Residue by residue: a nanobody against the Thiaminase-2/PQQC domain-containing protein of Parcubacteria

Target sequence, Thiaminase-2/PQQC domain-containing protein (Parcubacteria group): MEKIGIKEACSLLTICRGGDVKGTADELMWWMNNFKISLDQIGTTHAEVEGFIHSARIIEAKRELTFCRNYVRSGHPSHLWFLMEWFNLTCQELGTTNEEVRSFCDDDLCGKLIYYNDRIRKKC
Starting nanobody, the binder: QVQLAETGGGLVQPGGARTLSCAASESLSNIAAMGWYRQAPGKPRELVAEIFRRGGIIYGDSLKGRFTISRDNAANTVNLQMNNLAPEDTALYYCNAGKRGLFGDEEYWGQGTQVTVSS

The two are predicted to dock like this:
């Protein structure tokens, strides 16, 4: 008996394998989690799916880096910082340095708390 | 899967100092954030301090200046130095670790260590 969402998850997996991970990797994870689809059921592995997510986060972080380099602030430095911290993205992968990333944030503009306030509140 | 072991609690005199330590079962490089929360009897749990993989630090609103969080990569621990302790610091102190798992964020808790400041 076919589980609900398996066809959709398999389709998204195929798209990710084709190299289109932006947004698609997150959608795949949503279907798997929401319909409790296992990695085995769609023929993939933890390492493969983790790779798609990591690649998608690299794309997102590079976009944030571009905004930071063009002095578009509005939370972009703190979002870049969050992506690097939470998904363990390296400066080498993004084509930047620790010095450059720190230069985008000062005490007034580095809104690290923006992305952690909800997490902290849930624990209190 | 991350297991956290707190040490360093106990009875301390007002004005005294104490260091809490939290050992993680995984390398600290695999953990996005580690920190300390505390809960006094009849009060909600509150943030004491949190340290992130790349060194960023957040302190609870009322604790800044007396408490210092640090990471010891060689010992694979996160430490909380508490100075000038007062009876209002009496609480159960919990270590917390957060990381990104495959299906979302994961939070792990230690069992807690009691700090009691006598009057």
């Amino acid at each position: 008996m076919e589980k609900i969402g398996i066809k959709e998850a398999c389709s998204l997996l195929t798209i990710c394998r084709g190299g289109d991970v932006k947004g698609t990797a997150d959608e795949l994870m949503w279907w798997m989690n929401n319909f409790k689809i296992s990695l085995d059921q769609i023929g993939t592995t933890h390492a493969e799916v983790e790779g798609f997510i990591h690649s998608a986060r690299i794309i997102e972080a590079k976009r944030e880096l571009t905004f930071c380099r063009n002095y578009v602030r509005s939370g972009h430095p703190s979002h870049l910082w969050f992506l690097m911290e939470w998904f363990n993205l390296t400066c080498q992968e993004l084509g930047t340095t620790n010095e450059e990333v720190r230069s985008f944030c000062d005490d007034d503009l580095c809104g690290k708390l923006i992305y952690y306030n909800d997490r902290i509140r849930k624990k209190c | 899967q991350v297991q956290l072991a707190e040490t360093g609690g106990g009875l301390v005199q007002p004005g005294g100092a104490r260091t809490l330590s939290c050992a993680a079962s995984e390398s600290l490089s695999n953990i996005a954030a580690m920190g300390w929360y505390r809960q006094a009897p009849g009060k909600p749990r509150e943030l004491v301090a949190e340290i992130f993989r790349r060194g960023g630090i957040i302190y609870g609103d009322s604790l800044k200046g007396r408490f210092t969080i640090s990471r010891d990569n060689a010992a694979n621990t996160v430490n909380l130095q508490m100075n000038n302790l007062a009876p209002e610091d009496t609480a159960l102190y919990y270590c917390n670790a957060g990381k990104r798992g495959l299906f979302g964020d994961e939070e792990y808790w230690g069992q807690g260590t009691q700090v009691t400041v006598s009057s």

Every structure and binding outcome described here comes from a structure prediction model, not from a laboratory measurement. Numbering runs sequentially along each chain.

1. Does the F52A+R54N variant enhance predicted binding of the nanobody to the target? Both residues sit in CDR2. Phe52 lies against the target's Trp81 and Tyr116. Arg54 covers Met84 and Glu85, hydrogen-bonds to Glu85 through its backbone, and reaches Asn98 with its side chain. No, the variant is predicted to bind less well than the start, which remains the current lead. The model finds no dependable placement for it, so new contacts can't be read. Alanine gives up the aromatic ring and asparagine the charge and length, either of which may matter.

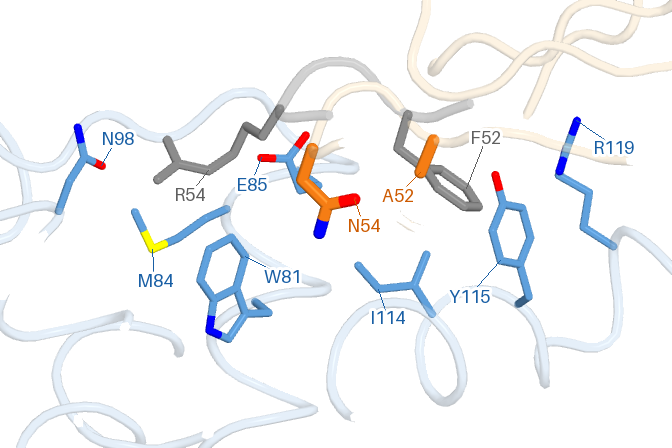
Close-up of F52A+R54N, with old side chains gray, new ones orange and target residues blue, including Trp81, Met84 and Glu85. The close-ups each come from a single predicted structure, whose polar contacts are dashed; the text follows the consensus of the predictions, so the two can differ.

2. Any predicted binding benefit from E50D+I58Y? In CDR2, Glu50 forms salt bridges with the target's Arg119 and Lys123, while Ile58 only grazes Ile120. None; it's a large predicted liability, and the starting design stays in the lead. Again no reliable pose emerges. Aspartate keeps the charge on a shorter side chain and tyrosine adds bulk, but the pair can't be untangled.

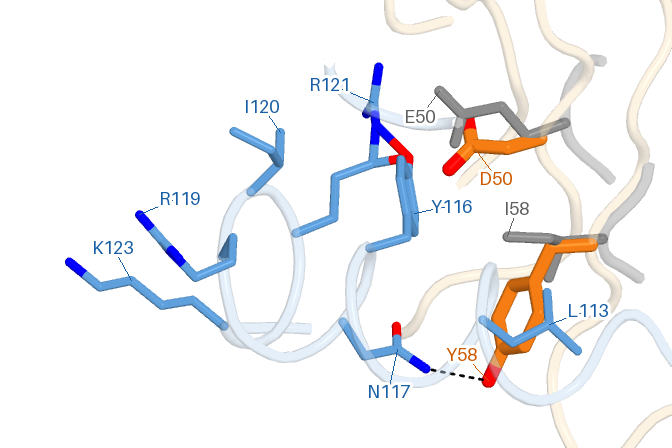
Close-up of E50D+I58Y, with the target's Ile120, Arg119 and Lys123 among the residues drawn.

3. Does R54Q+G56S bring about stronger predicted binding than that of the current lead? Arg54 has the contacts described in round 1, and Gly56, also in CDR2, has no steady contact. Yes, stronger binding is predicted, and both mutations carry forward. Gln54 keeps Met84, Glu85 and the backbone hydrogen bond, loses Asn98, and gains side-chain hydrogen bonds to Asn88 and to the backbone of Met84 and Leu89. Ser56 lies against Trp81 and hydrogen-bonds to Trp81 and Glu85. Nearby, Glu50 gains a hydrogen bond to Tyr116, though Glu107 loses its salt bridge with Lys123. Uncharged polar side chains probably suit this patch.

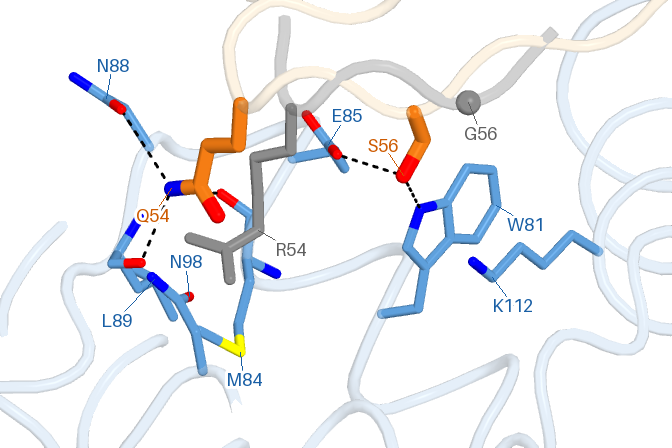
Close-up of R54Q+G56S, with the target's Trp81, Met84, Glu85, Asn88 and Leu89 among the residues drawn.

4. Where does the R100F+D105G variant land relative to the current lead in predicted binding? Both positions are in CDR3. Arg100 lies on the target's Trp86 and Phe87 but close to Arg57, a like charge. Asp105 touches Trp86 and hydrogen-bonds to it. Far below it, by prediction, so neither mutation is kept. No trustworthy pose is available. Glycine removes the whole acidic side chain, a plausible part of the loss, though Phe100 may contribute.

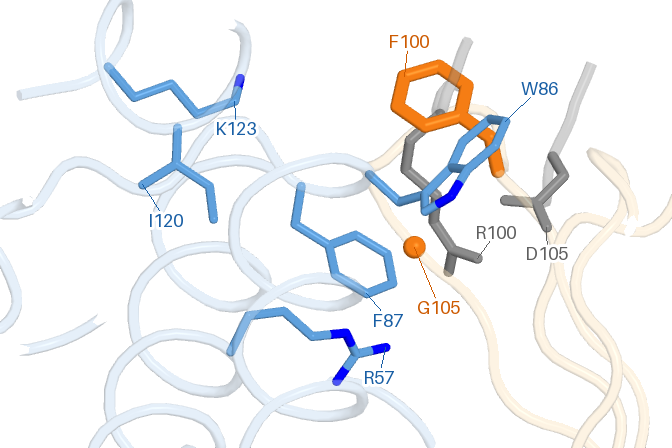
Close-up of R100F+D105G, with the target's Arg57, Trp86 and Phe87 among the residues drawn.

5. Is predicted binding to the target preserved in the F52N+S56A variant? Phe52 now touches the target's Glu85 as well as Trp81 and Tyr116, and Ser56 has its contacts from round 3. No, it's predicted to be greatly reduced, and the lead is unchanged. The pose is too uncertain to interpret. Asparagine lacks the aromatic ring and alanine can't make the serine's side-chain hydrogen bonds; the two losses can't be separated.

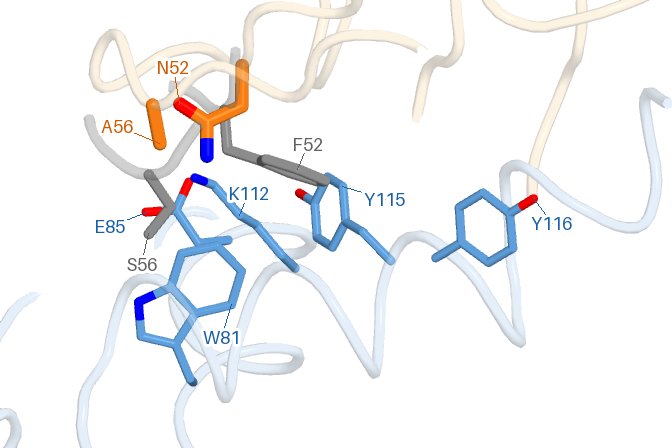
Close-up of F52N+S56A, with the target's Trp81, Glu85 and Tyr116 among the residues drawn.

6. Would you be able to tell me whether E107D damages the predicted interface? Glu107, in CDR3, makes only slight contact with the target's Lys123. No, it likely benefits binding: the prediction is better, and Asp107 joins the lead. It now forms a salt bridge with Lys123, while Arg100 moves out of the like-charge approach to Arg57. The acid is retained, so its shorter length probably fits better here.

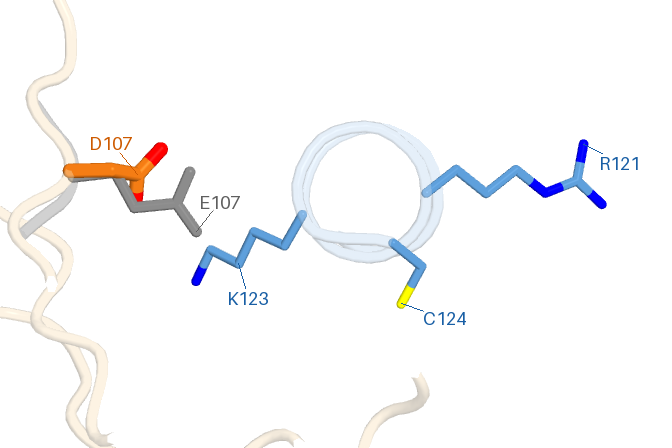
Close-up of E107D, with the target's Arg121, Lys123 and Cys124.

7. Does the I58L+N96Y variant enhance predicted binding? Ile58 lies against the target's Leu113; Asn96, in CDR3, touches Lys123 and hydrogen-bonds to it. No, it's predicted to reduce binding greatly, and the lead stands. Leu58 shifts to Lys112, and Tyr96 makes only marginal contact with Trp86 and Arg119. The framework residues Tyr37 and Leu47 also lose their contacts with Lys123, Cys124 and Ile120. The larger Tyr96 may disturb this edge, but Leu58 could share the blame.

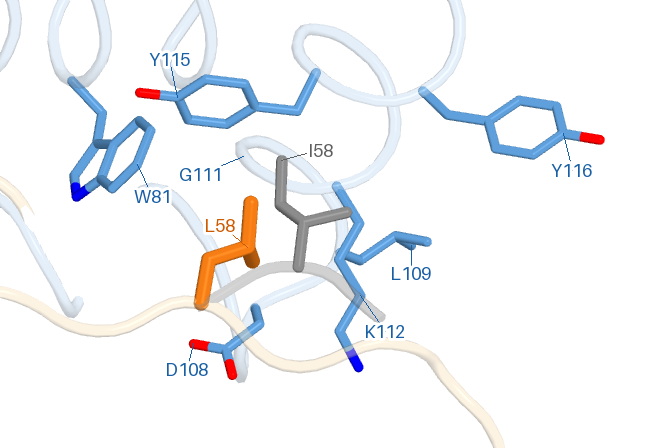
Close-up of I58L, with the target's Leu109, Lys112 and Tyr116 among the residues drawn.

8. Any predicted binding benefit from R53H+D105K? Arg53, in CDR2, lies against the target's Asn88 and hydrogen-bonds to the backbone of Glu85 and Trp86. Asp105 now has a salt bridge with Arg119 besides its Trp86 contacts. None; it's a severe predicted liability, and both are dropped. No confident placement results. Lysine would set a positive charge near Arg119, a likely source of repulsion, though R53H isn't excluded.

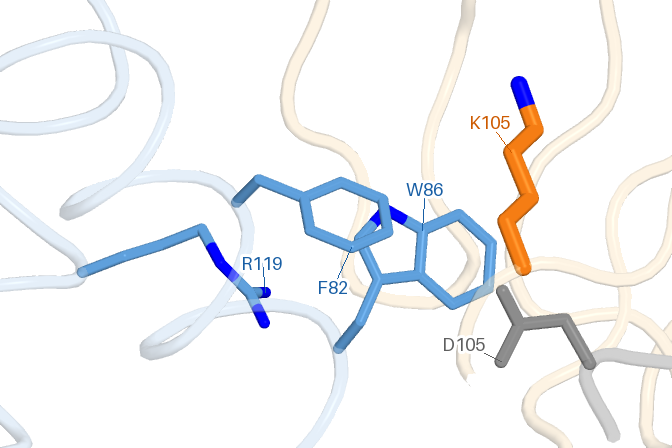
Close-up of D105K, with the target's Phe82, Trp86 and Arg119.

9. Does I58R+R100K bring about stronger predicted binding than that of the current lead? Ile58 rests on the target's Leu113, while Arg100 touches Trp86 and Phe87 and forms a salt bridge with the target's Glu50. No, binding is predicted to weaken greatly, and the lead holds. Arg58 moves to Tyr116; Lys100 keeps only Phe87. Arg53 and Gln54 each lose a hydrogen bond to the target's backbone. Arginine probably suits the greasy spot near Leu113 poorly, but Lys100 also sheds contacts.

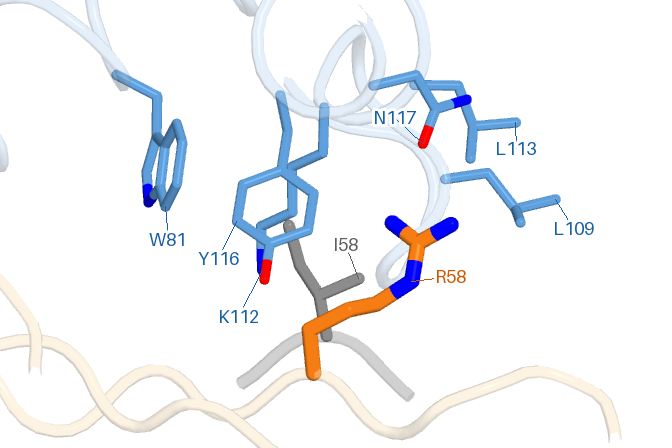
Close-up of I58R, with the target's Leu109, Leu113 and Tyr116 among the residues drawn.

10. Where does the G55Y variant land relative to the current lead in predicted binding? Gly55, in CDR2, just meets the target's Glu85. Far below it, by prediction, so glycine stays. Tyr55 finds no steady contact. Beside it, Gln54 loses Met84 and Ser56 loses a backbone hydrogen bond to Glu85, while Arg100 again nears Arg57. The bulky ring probably disturbs its neighbors without repaying the cost.

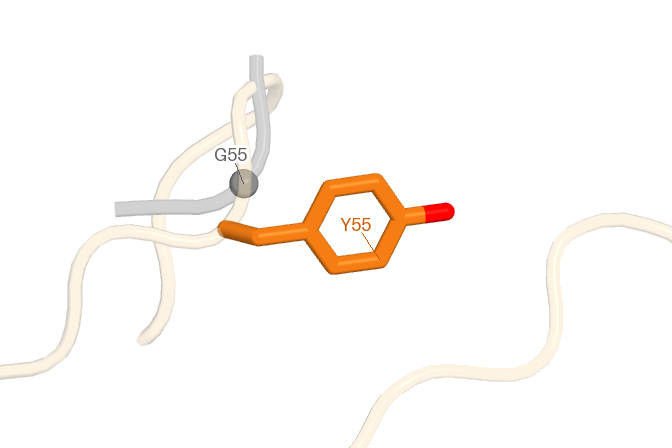
Close-up of G55Y, with no target residue close enough to be drawn.

11. Is predicted binding preserved in the Q54N+F103S variant? Gln54 has the network from round 3, and Phe103, in CDR3, lies against the target's Met29, Met32 and Asn33. No, it's predicted to be much reduced, and neither mutation is kept. The pose can't be trusted. Asparagine is shorter than glutamine and serine lacks the hydrophobic ring; either could be costly.

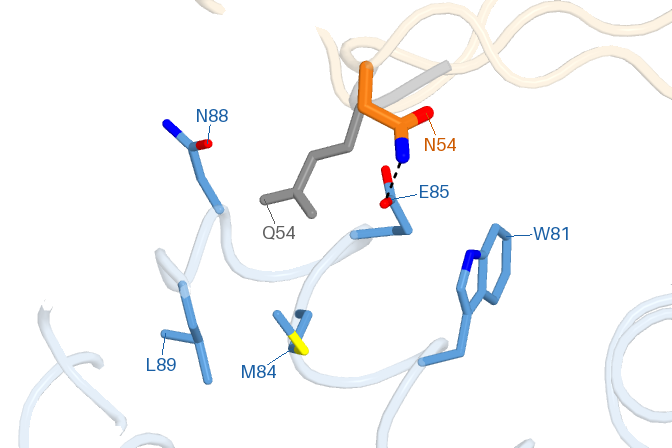
Close-up of Q54N, with the target's Met84, Glu85, Asn88 and Leu89 among the residues drawn.

12. Would you be able to tell me whether A33Y+F103W damages the predicted interface? Ala33, in CDR1, lightly touches the target's Trp86 and Tyr116; Phe103 sits against Met29, Met32 and Asn33. Yes, binding likely suffers, and badly, so the lead is unchanged. No reliable pose shows why. Both replacements are larger, so crowding is possible at either site.

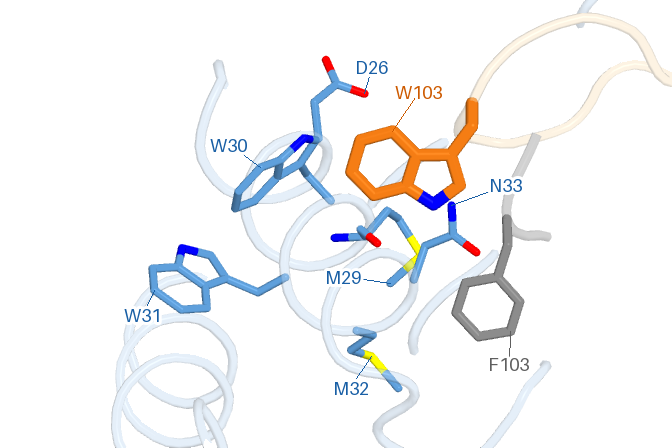
Close-up of F103W, laid onto the earlier design's pose, with the target's Met29, Met32 and Asn33 among the residues drawn.

13. Does the E50Y+G98L variant enhance predicted binding? Glu50 touches the target's Tyr116, hydrogen-bonds to it and forms a salt bridge with Lys123. Gly98, in CDR3, has slight contact with Trp86. No, a large reduction is predicted, and both are set aside. The model gives no dependable pose. Tyrosine can't replace the negative charge facing Lys123, though the bulk of Leu98 may also hurt.

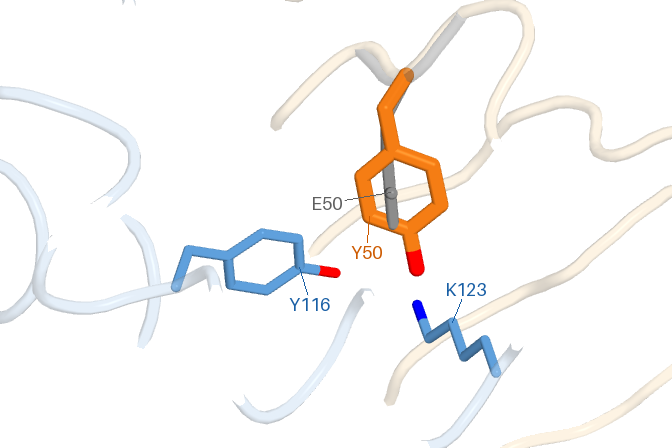
Close-up of E50Y, laid onto the earlier design's pose, with the target's Tyr116 and Lys123.

14. Any predicted binding benefit from D105S? Asp105 touches the target's Trp86, hydrogen-bonds to it, and forms a salt bridge with Arg119. None; it's a large predicted liability, and aspartate stays. Although no confident pose can be examined, this mutation stands alone. Serine is neutral and can't keep the salt bridge, which likely explains much of the loss.

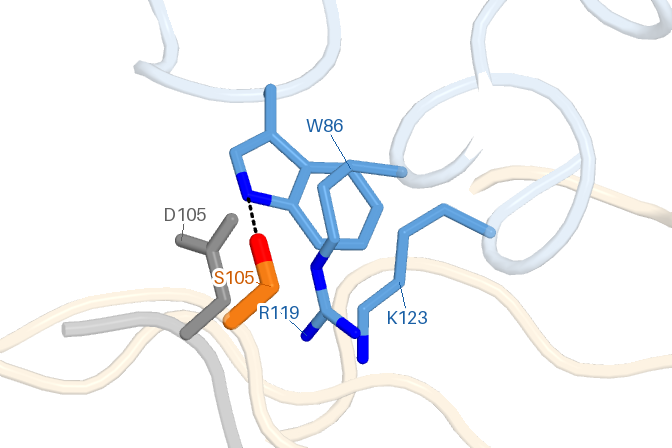
Close-up of D105S, with the target's Trp86, Arg119 and Lys123.

15. Does G55A+N96L bring about stronger predicted binding than that of the current lead? Gly55 grazes the target's Glu85, and Asn96 hydrogen-bonds to Lys123 while resting on it. No, binding is predicted to weaken greatly, and the lead remains. Ala55 still grazes Glu85, but Leu96 turns to Arg121. Glu50 trades its salt bridge with Lys123 for one with Arg121, and Asp107 gains one there too. Leucine's side chain can't hydrogen-bond, a likely handicap that these new charge pairs don't offset.

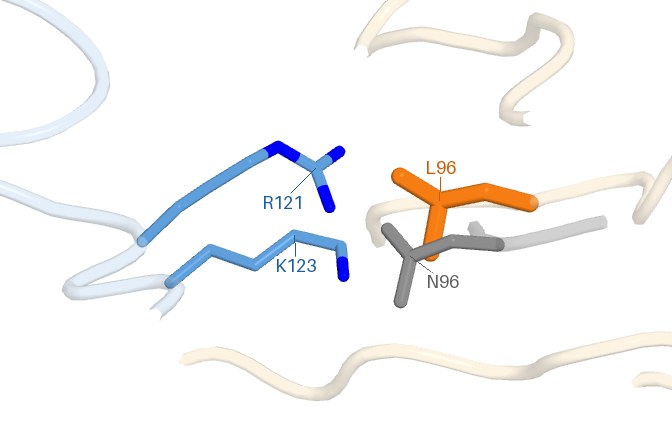
Close-up of N96L, with the target's Arg121 and Lys123.

16. Where does the M34I+R100P variant land relative to the current lead in predicted binding? Met34, in CDR1, has no steady target contact. Arg100 touches the target's Trp86 and Phe87 and pairs with its Glu50. Above it, by prediction, and both mutations carry forward. Ile34 still touches nothing steadily; Pro100 keeps Trp86 and Phe87 but gives up the salt bridge. The contacts don't explain the gain, nor show which mutation brings it.

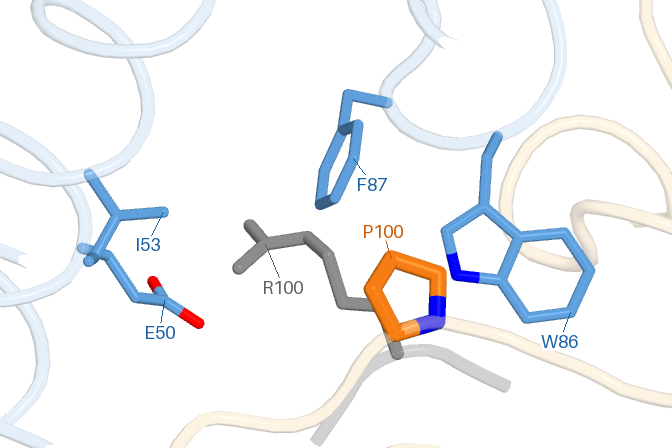
Close-up of R100P, with the target's Glu50, Ile53, Trp86 and Phe87.

17. Is predicted binding preserved in the N96E+D105R variant? Asn96 still holds the target's Lys123, and Asp105 still holds Trp86 and Arg119. No, it's predicted to be far weaker, and the lead stays put. No usable pose results. Arg105 would face Arg119 with a like charge, a probable problem, while the effect of Glu96 remains unresolved.

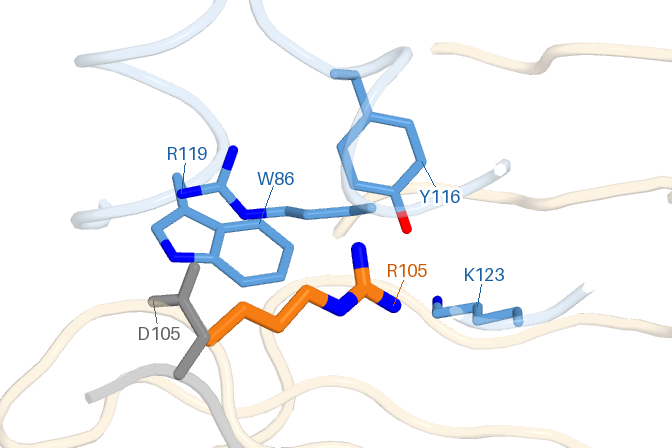
Close-up of D105R, laid onto the earlier design's pose, with the target's Trp86, Tyr116, Arg119 and Lys123.

18. Would you be able to tell me whether G55N+K99S damages the predicted interface? Gly55 has slight contact with the target's Glu85, and Lys99, in CDR3, has slight contact with Trp86. No, binding likely holds at about the same level, so the lead isn't replaced. Asn55 and Ser99 keep those marginal contacts, while Leu102 loses Leu39. Neither side chain seems to carry much of the interface.

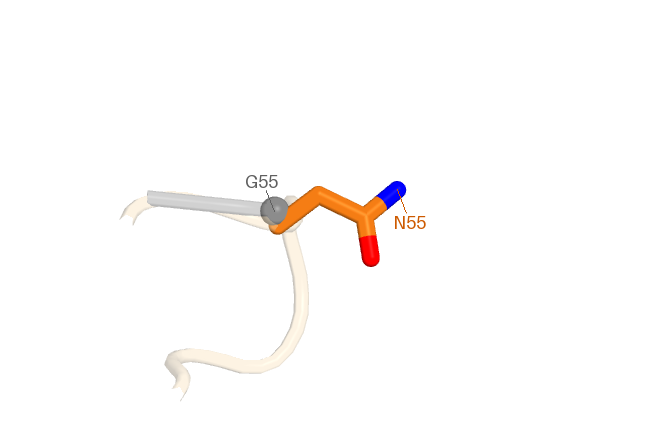
Close-up of G55N, with no target residue close enough to be drawn.

The best design overall is the lead from round 16, carrying M34I, R54Q, G56S, R100P and E107D. Its predicted binding is far better than the start's.

Final nanobody: QVQLAETGGGLVQPGGARTLSCAASESLSNIAAIGWYRQAPGKPRELVAEIFRQGSIIYGDSLKGRFTISRDNAANTVNLQMNNLAPEDTALYYCNAGKPGLFGDEDYWGQGTQVTVSS

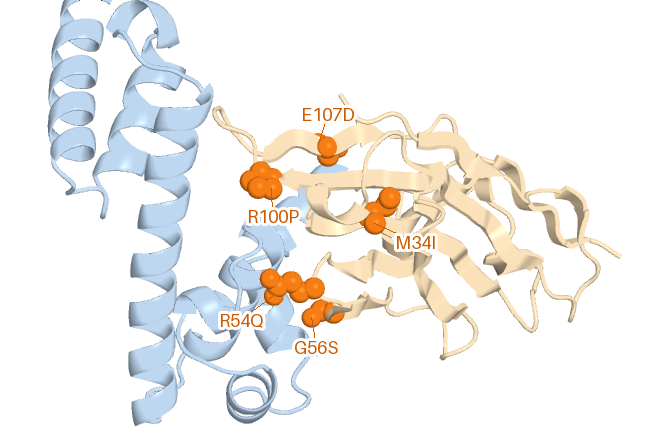
The whole final complex, with the target pale blue, the binder pale orange and the side chains that differ from the start shown as orange spheres.

What does this target want from a binder? The predictions favor an acid at 105, beside the target's Trp86 and Arg119: every replacement tried there does far worse, and serine does so alone. They also favor aspartate at 107, facing Lys123. Keeping Glu50 and Asn96 near Lys123 looks wise, though their replacements were always tested in pairs.

In CDR2, an aromatic Phe52 against Trp81 and Tyr116, polar Gln54 and Ser56 around Met84 to Leu89, and a hydrophobic Ile58 near Leu113 form the favored set. In CDR3, Phe103 suits the Met29 and Met32 patch, and Pro100 can sit on Trp86 and Phe87 without a charge. The evidence for these positions also comes from paired mutations, so each one's share is uncertain.

What to avoid is a positive charge at 105, near Arg119, and a bulky ring at 55, where tyrosine alone is predicted to be very costly. Asparagine at 55 appears tolerable alongside K99S, but brings no predicted gain.